# Mutating a minibinder against a Microvirga cupredoxin domain-containing protein

An exposed strand poses two chemical problems: its backbone needs hydrogen-bond partners once water is displaced, and its side chains need a complementary cover. At this site on a cupredoxin domain-containing protein from Microvirga, aromatic and aliphatic side chains lie close to acidic ones. All structures and binding effects described here come from prediction rather than measurement.

Target sequence: MRTFTGRLTACLLATGIGGPTMAQTVSPGPSGAVTPVEIAAETINGDLRCRPPRARLPAEERLELRVVNSSERPVAFAAPKFFNASQIVESGGFTWDIAQDRFVVAPRSTVWVRLQSPVPGEYYYSCFEQGQIPTDSTSGFLIVVPAAR

Starting binder: ESEINRFFRGAAEIVRARGLNLIVTSAEFKAIMDAADRKLEERGLSDPESALRFFLEAFEAFIERELANQ

Predicted starting complex, target first:
Amino acid sequence: MRTFTGRLTACLLATGIGGPTMAQTVSPGPSGAVTPVEIAAETINGDLRCRPPRARLPAEERLELRVVNSSERPVAFAAPKFFNASQIVESGGFTWDIAQDRFVVAPRSTVWVRLQSPVPGEYYYSCFEQGQIPTDSTSGFLIVVPAAR
Amino acid sequence: ESEINRFFRGAAEIVRARGLNLIVTSAEFKAIMDAADRKLEERGLSDPESALRFFLEAFEAFIERELANQ
């Protein structure tokens, strides 16, 4: 049955650098593995919610932030202080609304950002249905803590 | 500060200065970076300032194409 269809799949999936195969080859082995951190956007009873409201992650470490939209609505995600204080290595899956300084995550899609996380601190994020006005219930914090030693 | 952070910030500054309402996909952003990389290779350059300059040139060309499609 199948052969692989399409070299585009191979390019998109097999670029280790866009993957990291190149990023894999640049990163240290298991001790340098990328820690995933997920913010999940879901519709519950017609309301969009983003979880967790306080997401913990280690400081000054290489990690992958994922914003996973499992809803049928486009989601805006903004964390400008976090991203400005981070060192972004690569990213994908986004639509960037430049004037509003936020990423749009398409329905049932994921935005991912590989980065070195910033110094310890609490970094505000907002995560709400695109086209709506953000509220306190659509925001949270990325809680950056000193890495275990 | 990483090269990609500088690209995001530089692009945002252009959009703000020109008062544009612009949306860019990750595929478009990558294509702009790839165009800048090709120009760096053609010129034998690898310094961060040239990378940013060529990225912003490619980004402005992208803007002009988007405006021309209106």
């Amino acid at each position: 049955m199948r052969t692989f269809t399409g070299r585009l799949t191979a390019c998109l999936l097999a670029t280790g650098i866009g993957g990291p195969t190149m990023a894999q080859t640049v990163s240290p082995g298991p001790s340098g593995a990328v820690t995933p951190v997920e913010i999940a956007a879901e519709t519950i009873n017609g309301d969009l919610r983003c979880r967790p409201p306080r997401a913990r992650l280690p400081a000054e470490e290489r990690l992958e932030l994922r914003v996973v939209n499992s809803s049928e609505r486009p989601v805006a995600f903004a964390a400008p202080k976090f991203f400005n204080a981070s060192q972004i290595v690569e990213s994908g899956g986004f639509t960037w609304d430049i004037a509003q300084d936020r990423f749009v995550v398409a329905p049932r899609s994921t935005v991912w950002v590989r980065l070195q996380s910033p110094v310890p601190g609490e970094y505000y994020y907002s995560c709400f249905e695109q086209g709506q006005i953000p509220t306190d219930s659509t925001s949270g914090f990325l809680i950056v803590v000193p890495a275990a030693r | 500060e990483s090269e990609i952070n500088r690209f995001f910030r530089g692009a945002a500054e252009i959009v703000r200065a020109r008062g544009l309402n612009l949306i860019v996909t990750s595929a478009e952003f990558k294509a702009i970076m790839d165009a800048a990389d090709r120009k760096l290779e053609e010129r034998g350059l690898s310094d961060p300032e040239s990378a940013l300059r060529f990225f912003l040139e490619a980004f402005e060309a992208f803007i002009e194409r988007e405006l021309a499609n209106q």

The 70-residue binder pairs a short strand with target residues 94–98 and lays its first helix across target I88 and W96. Each trial mutates the baseline, the best design so far, and is compared with it.

## V24A

Binder V24, in the strand, forms a backbone hydrogen bond with target W96 and packs against target I98. Should V24A be made, recognition of the target is predicted to deteriorate sharply. No reliable binding mode emerges. Alanine keeps the backbone groups, so the likely loss is valine's nonpolar bulk and preference for strands.

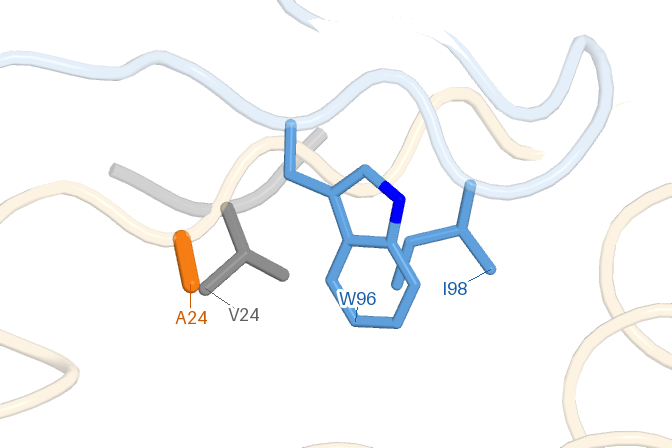
V24A beside target W96 and I98, with the old side chain gray, the new one orange and target residues blue. Only one of the repeated predictions is pictured each time, with dashes for its possible hydrogen bonds; the text follows the consensus of the predictions, so the two can differ.

## F8L/L20W

Binder F8, in the first helix, contacts target I88, F94, W96 and F103, while loop residue L20 grazes target A99. For F8L/L20W, we would expect binding to be far weaker than the baseline's. The variant cannot be placed with confidence. Leucine may fit the aromatic patch poorly, or tryptophan may crowd the loop.

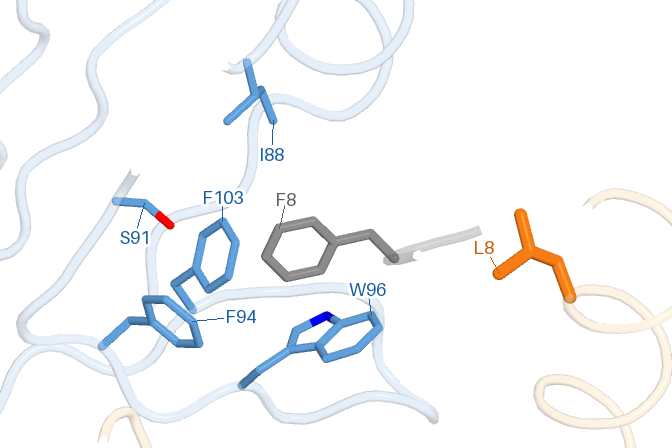
F8L with target I88, F94, W96 and F103.

## S2N/V15T

Near the binder's N-terminus, S2 touches target Q87 and hydrogen-bonds to the target I88 backbone; V15, in the first helix, contacts target I98. For S2N/V15T, the modelled interface binds worse. These contacts survive, but the binder shifts. Threonine's hydroxyl may suit the nonpolar neighbor poorly, although asparagine could equally be responsible.

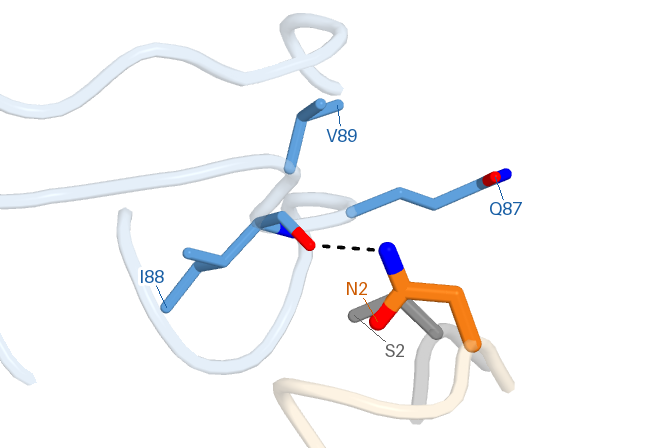
S2N with target Q87, I88 and V89.

## L22M/S26T

Binder L22 precedes the strand, contacting target I98 and bonding to its backbone. S26, early in the second helix, sits against target G92 and F94 and hydrogen-bonds to the backbone of target G93 and F94. The L22M/S26T complex is predicted to hold far less tightly than the baseline. It has no dependable geometry. Threonine's extra methyl may crowd the target backbone, or flexible methionine may cover the isoleucine less well.

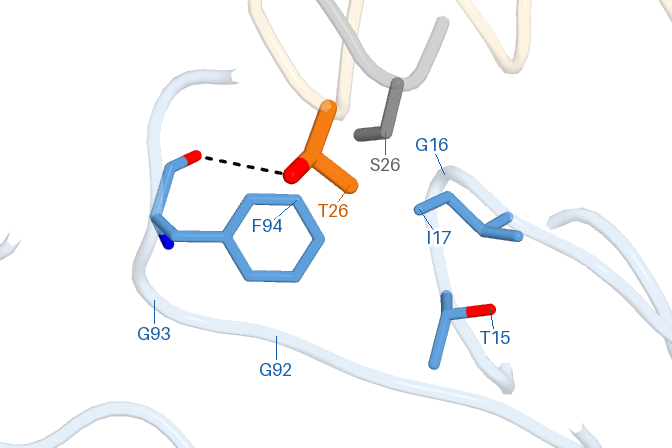
S26T with target residues including G92, G93 and F94.

## N5Q/S26Q

Binder N5, in the first helix, hydrogen-bonds to the backbone of target F83, S86 and I88, while S26 bonds to target G93 and F94. The computed result for N5Q/S26Q is much weaker binding. No convincing complex forms. Both replacements are longer and may overshoot their backbone partners.

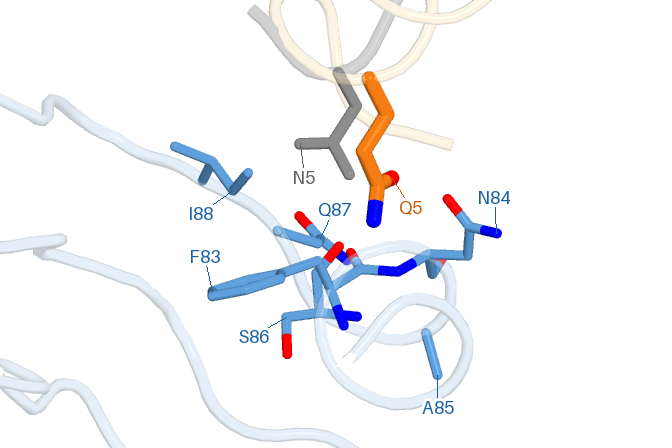
N5Q with target F83, S86 and I88.

## F8I/S26M

Binder F8 covers the patch around target W96, and S26 adjoins the target's glycine pair. With F8I/S26M, the design likely ranks far below the baseline as a binder. Its placement is uncertain. Methionine removes the serine hydroxyl and adds bulk, while branched isoleucine may lack the reach to cover the patch; either could matter.

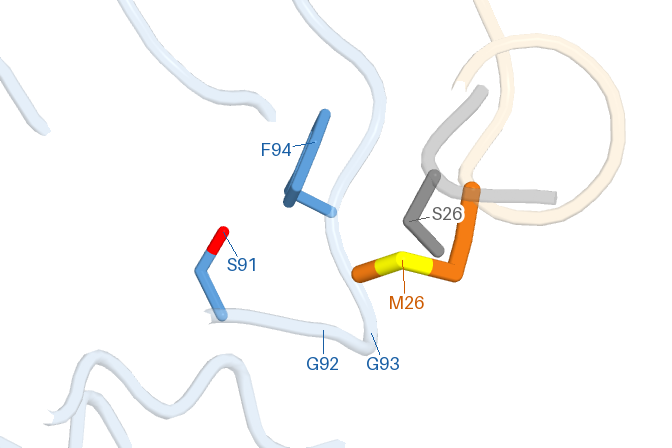
S26M with target G92, G93 and F94.

## E3P/F8M

Binder E3, at the start of the first helix, has no lasting target contact, whereas F8 touches target I88, F94, W96 and F103. Should E3P/F8M be made, recognition is expected to improve, and the pair enters the baseline.

Of those four partners, M8 keeps W96 and F103. Binder V15 gains target A99, while binder A12 loses target W96 and binder F29 loses target F94. Flexible methionine may let the helix settle differently, and proline may stabilize its first turn, but their contributions are not separated here.

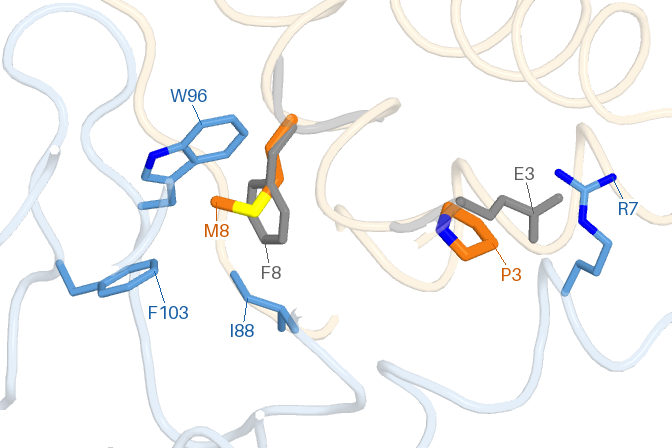
E3P/F8M with target R7, I88, W96 and F103.

## T25G/F59Q

Binder T25, in the strand, brushes target F94 and T95; F59, in the third helix, packs against target I98. For T25G/F59Q, we would expect far weaker binding than the baseline's. No credible arrangement is found. Glycine may loosen the strand, and glutamine puts a polar amide at a hydrophobic contact.

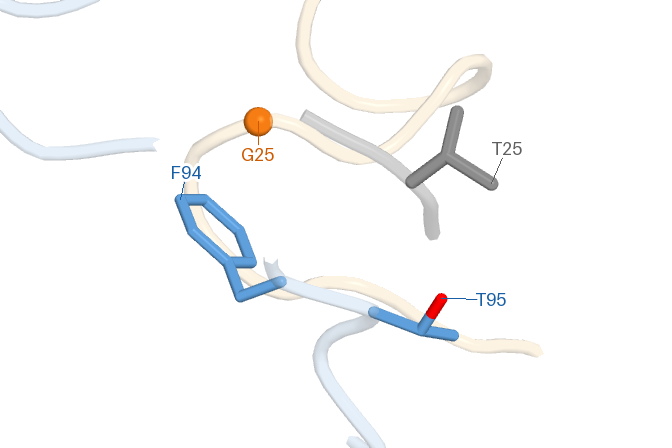
T25G with target F94 and T95.

## F7W/L20D

Binder F7, in the first helix, contacts target L8, and binder L20 skims target A99. For F7W/L20D, the predicted interface binds much worse. W7 holds no persistent contact, and D20 remains marginal. The lost leucine contact may contribute, as may a new negative charge near target D97 and D101.

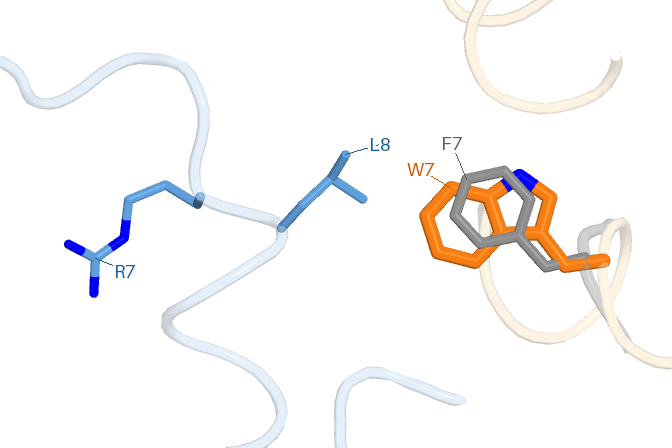
F7W with target R7 and L8.

## P3V

Binder P3 makes no sustained contact with the target. The P3V complex is computed to bind far less tightly than the baseline. The binder has no well-defined position, which contacts cannot explain. Proline may help shape the start of the helix in this background, a role for which valine is poorly suited.

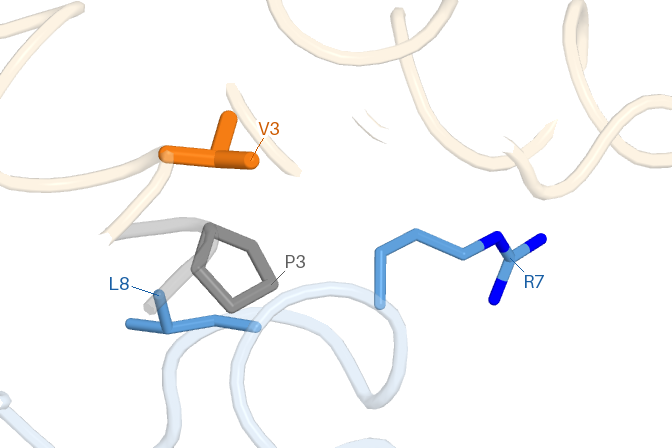
P3V with target R7 and L8.

## A12L

Binder A12, midway along the first helix, only grazes target I98. The calculation for A12L gives tighter binding, and the mutation joins the baseline.

L12 reaches target W96 and D101. Binder R16 now contacts target A99 and hydrogen-bonds to its backbone, and binder V24 gains target W96, although binder I23 loses target D97. Leucine probably fills space that alanine leaves open while still favoring a helix.

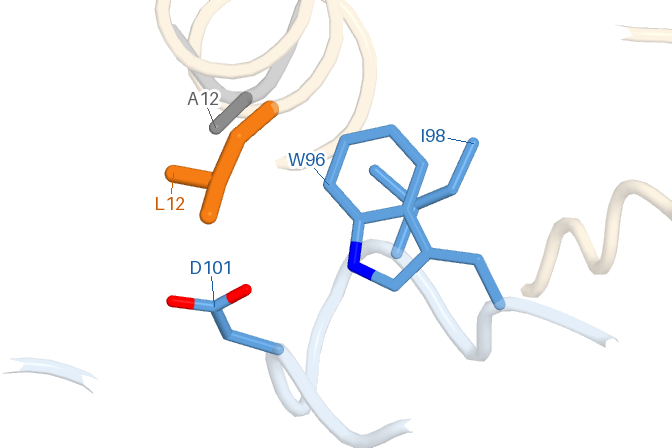
A12L with target W96, I98 and D101.

## F59Y

Binder F59 lays its ring against target I98. With F59Y, the design likely ranks far below the baseline as a binder. The model settles on no clear orientation. Tyrosine adds only a hydroxyl, which suggests that this position has little room or no partner for a polar group.

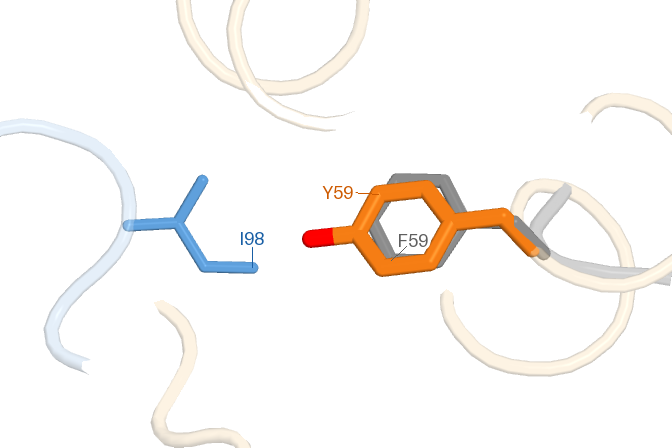
F59Y with target I98.

## I23L/K30Q

Binder I23, in the strand, rests on target T95; K30, in the second helix, has no regular partner on the target. Should I23L/K30Q be made, recognition is predicted to improve, and both mutations are retained.

L23 contacts target T95 and D97, while binder V24 loses its packing against target W96. Leucine's branching, farther from the backbone, may bridge the two residues better, but an indirect benefit from Q30, still without stable contacts, cannot be excluded.

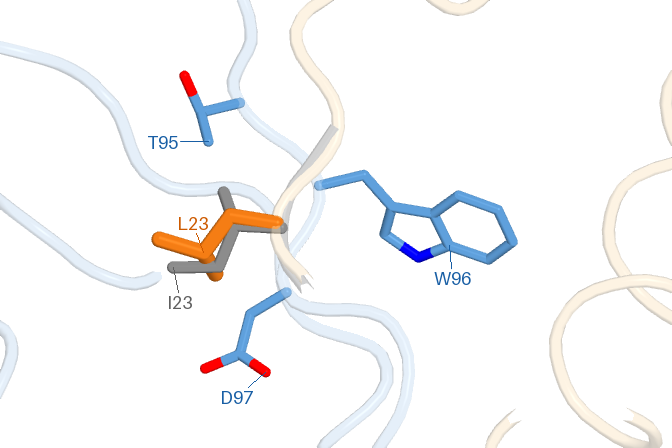
I23L with target T95, W96 and D97.

## M8H/A11G

Binder M8 contacts target W96 and F103, and A11, one helical turn later, also meets W96. For M8H/A11G, we would expect binding to be much weaker than the baseline's. H8 keeps both partners, but G11 only skims target W96 and I98, and binder R16 loses its hold on target A99. Glycine removes a packing methyl and may weaken the helix; histidine's polar ring may also suit the patch poorly.

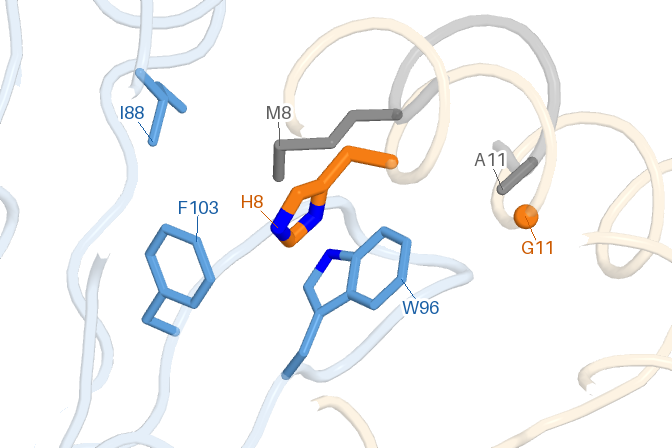
M8H/A11G with target I88, W96 and F103.

## M8R/M33E

Binder M8 lies on target W96 and F103, while M33, in the second helix, touches target F4. For M8R/M33E, the modelled interface binds about as well, and the baseline stands. The binder shifts, with R8 contacting target I88 and W96 and forming a salt bridge with target D101. Binder F29 regains target F94, but E33 has no lasting partner. The gains may offset the lost nonpolar contacts and the cost of stripping water from arginine.

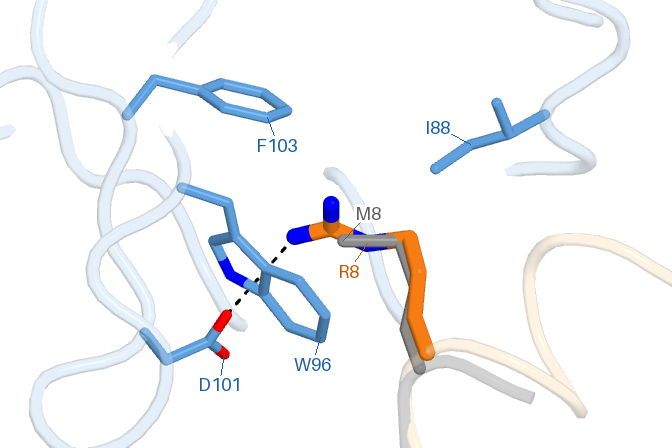
M8R with target I88, W96, D101 and F103.

## F59L

Binder F59 remains against target I98. The F59L complex is predicted to bind far less tightly than the baseline. Its structure is poorly determined. Since leucine is also nonpolar, phenylalanine's size and shape probably matter, either at the interface or within the binder's own fold.

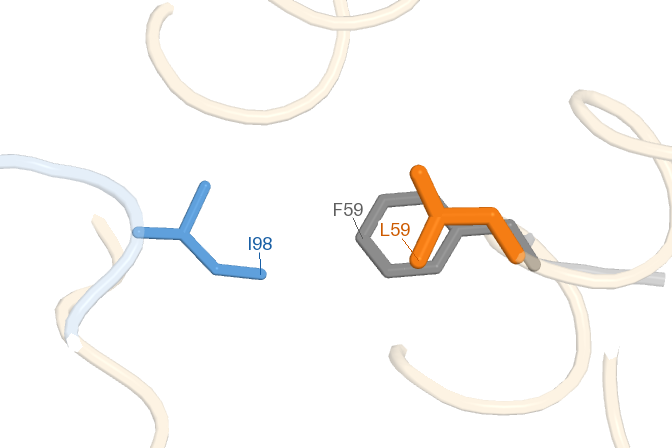
F59L with target I98.

## S2A/R16S

Binder S2 hydrogen-bonds to target Q87 and the I88 backbone, and R16, late in the first helix, contacts target A99 and bonds to its backbone. The computed result for S2A/R16S is much weaker binding. No trustworthy placement results. Alanine lacks serine's hydroxyl and serine lacks arginine's reach, so either end of the helix may lose its anchor.

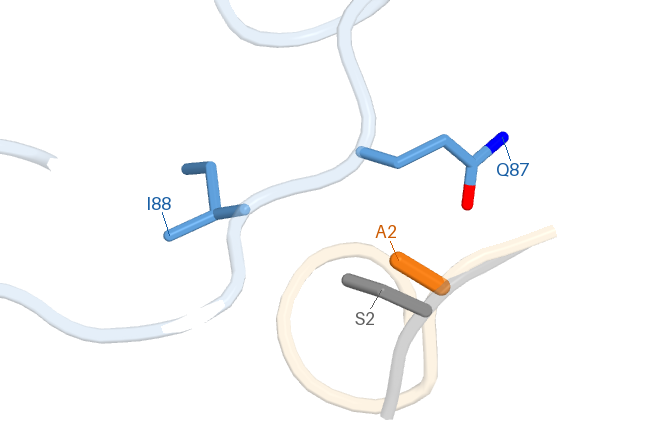
S2A with target Q87 and I88.

## The resulting design

The best design carries E3P/F8M/A12L/I23L/K30Q. It is predicted to bind far better than the starting design, with a confidently modelled interface.

Final binder: ESPINRFMRGALEIVRARGLNLLVTSAEFQAIMDAADRKLEERGLSDPESALRFFLEAFEAFIERELANQ

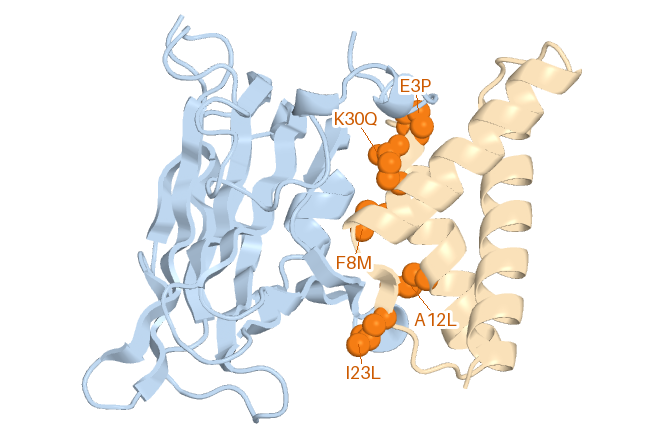
The final complex, with the target pale blue, the binder pale orange and the changed side chains as orange spheres.

## What the target asks of a binder

The predictions favor backbone pairing with target F94, W96 and I98, supplied by binder S26, V24 and L22. They also favor nonpolar cover for target I98, from binder L12, V15, L22, V24 and F59, and for target W96, from binder M8, A11 and F29. Single mutations support leucine over alanine at binder position 12, valine over alanine at 24, phenylalanine over tyrosine or leucine at 59, and proline over valine at 3.

Paired mutations give less certain guidance. They point to a long, flexible side chain at binder position 8, leucine at 23, short polar residues at 2, 5 and 26 to meet the target backbone, and arginine at 16 to reach target A99. The predictions argue against enlarging binder S26, putting glycine in the contacting helix or strand, and placing polar side chains against target I98.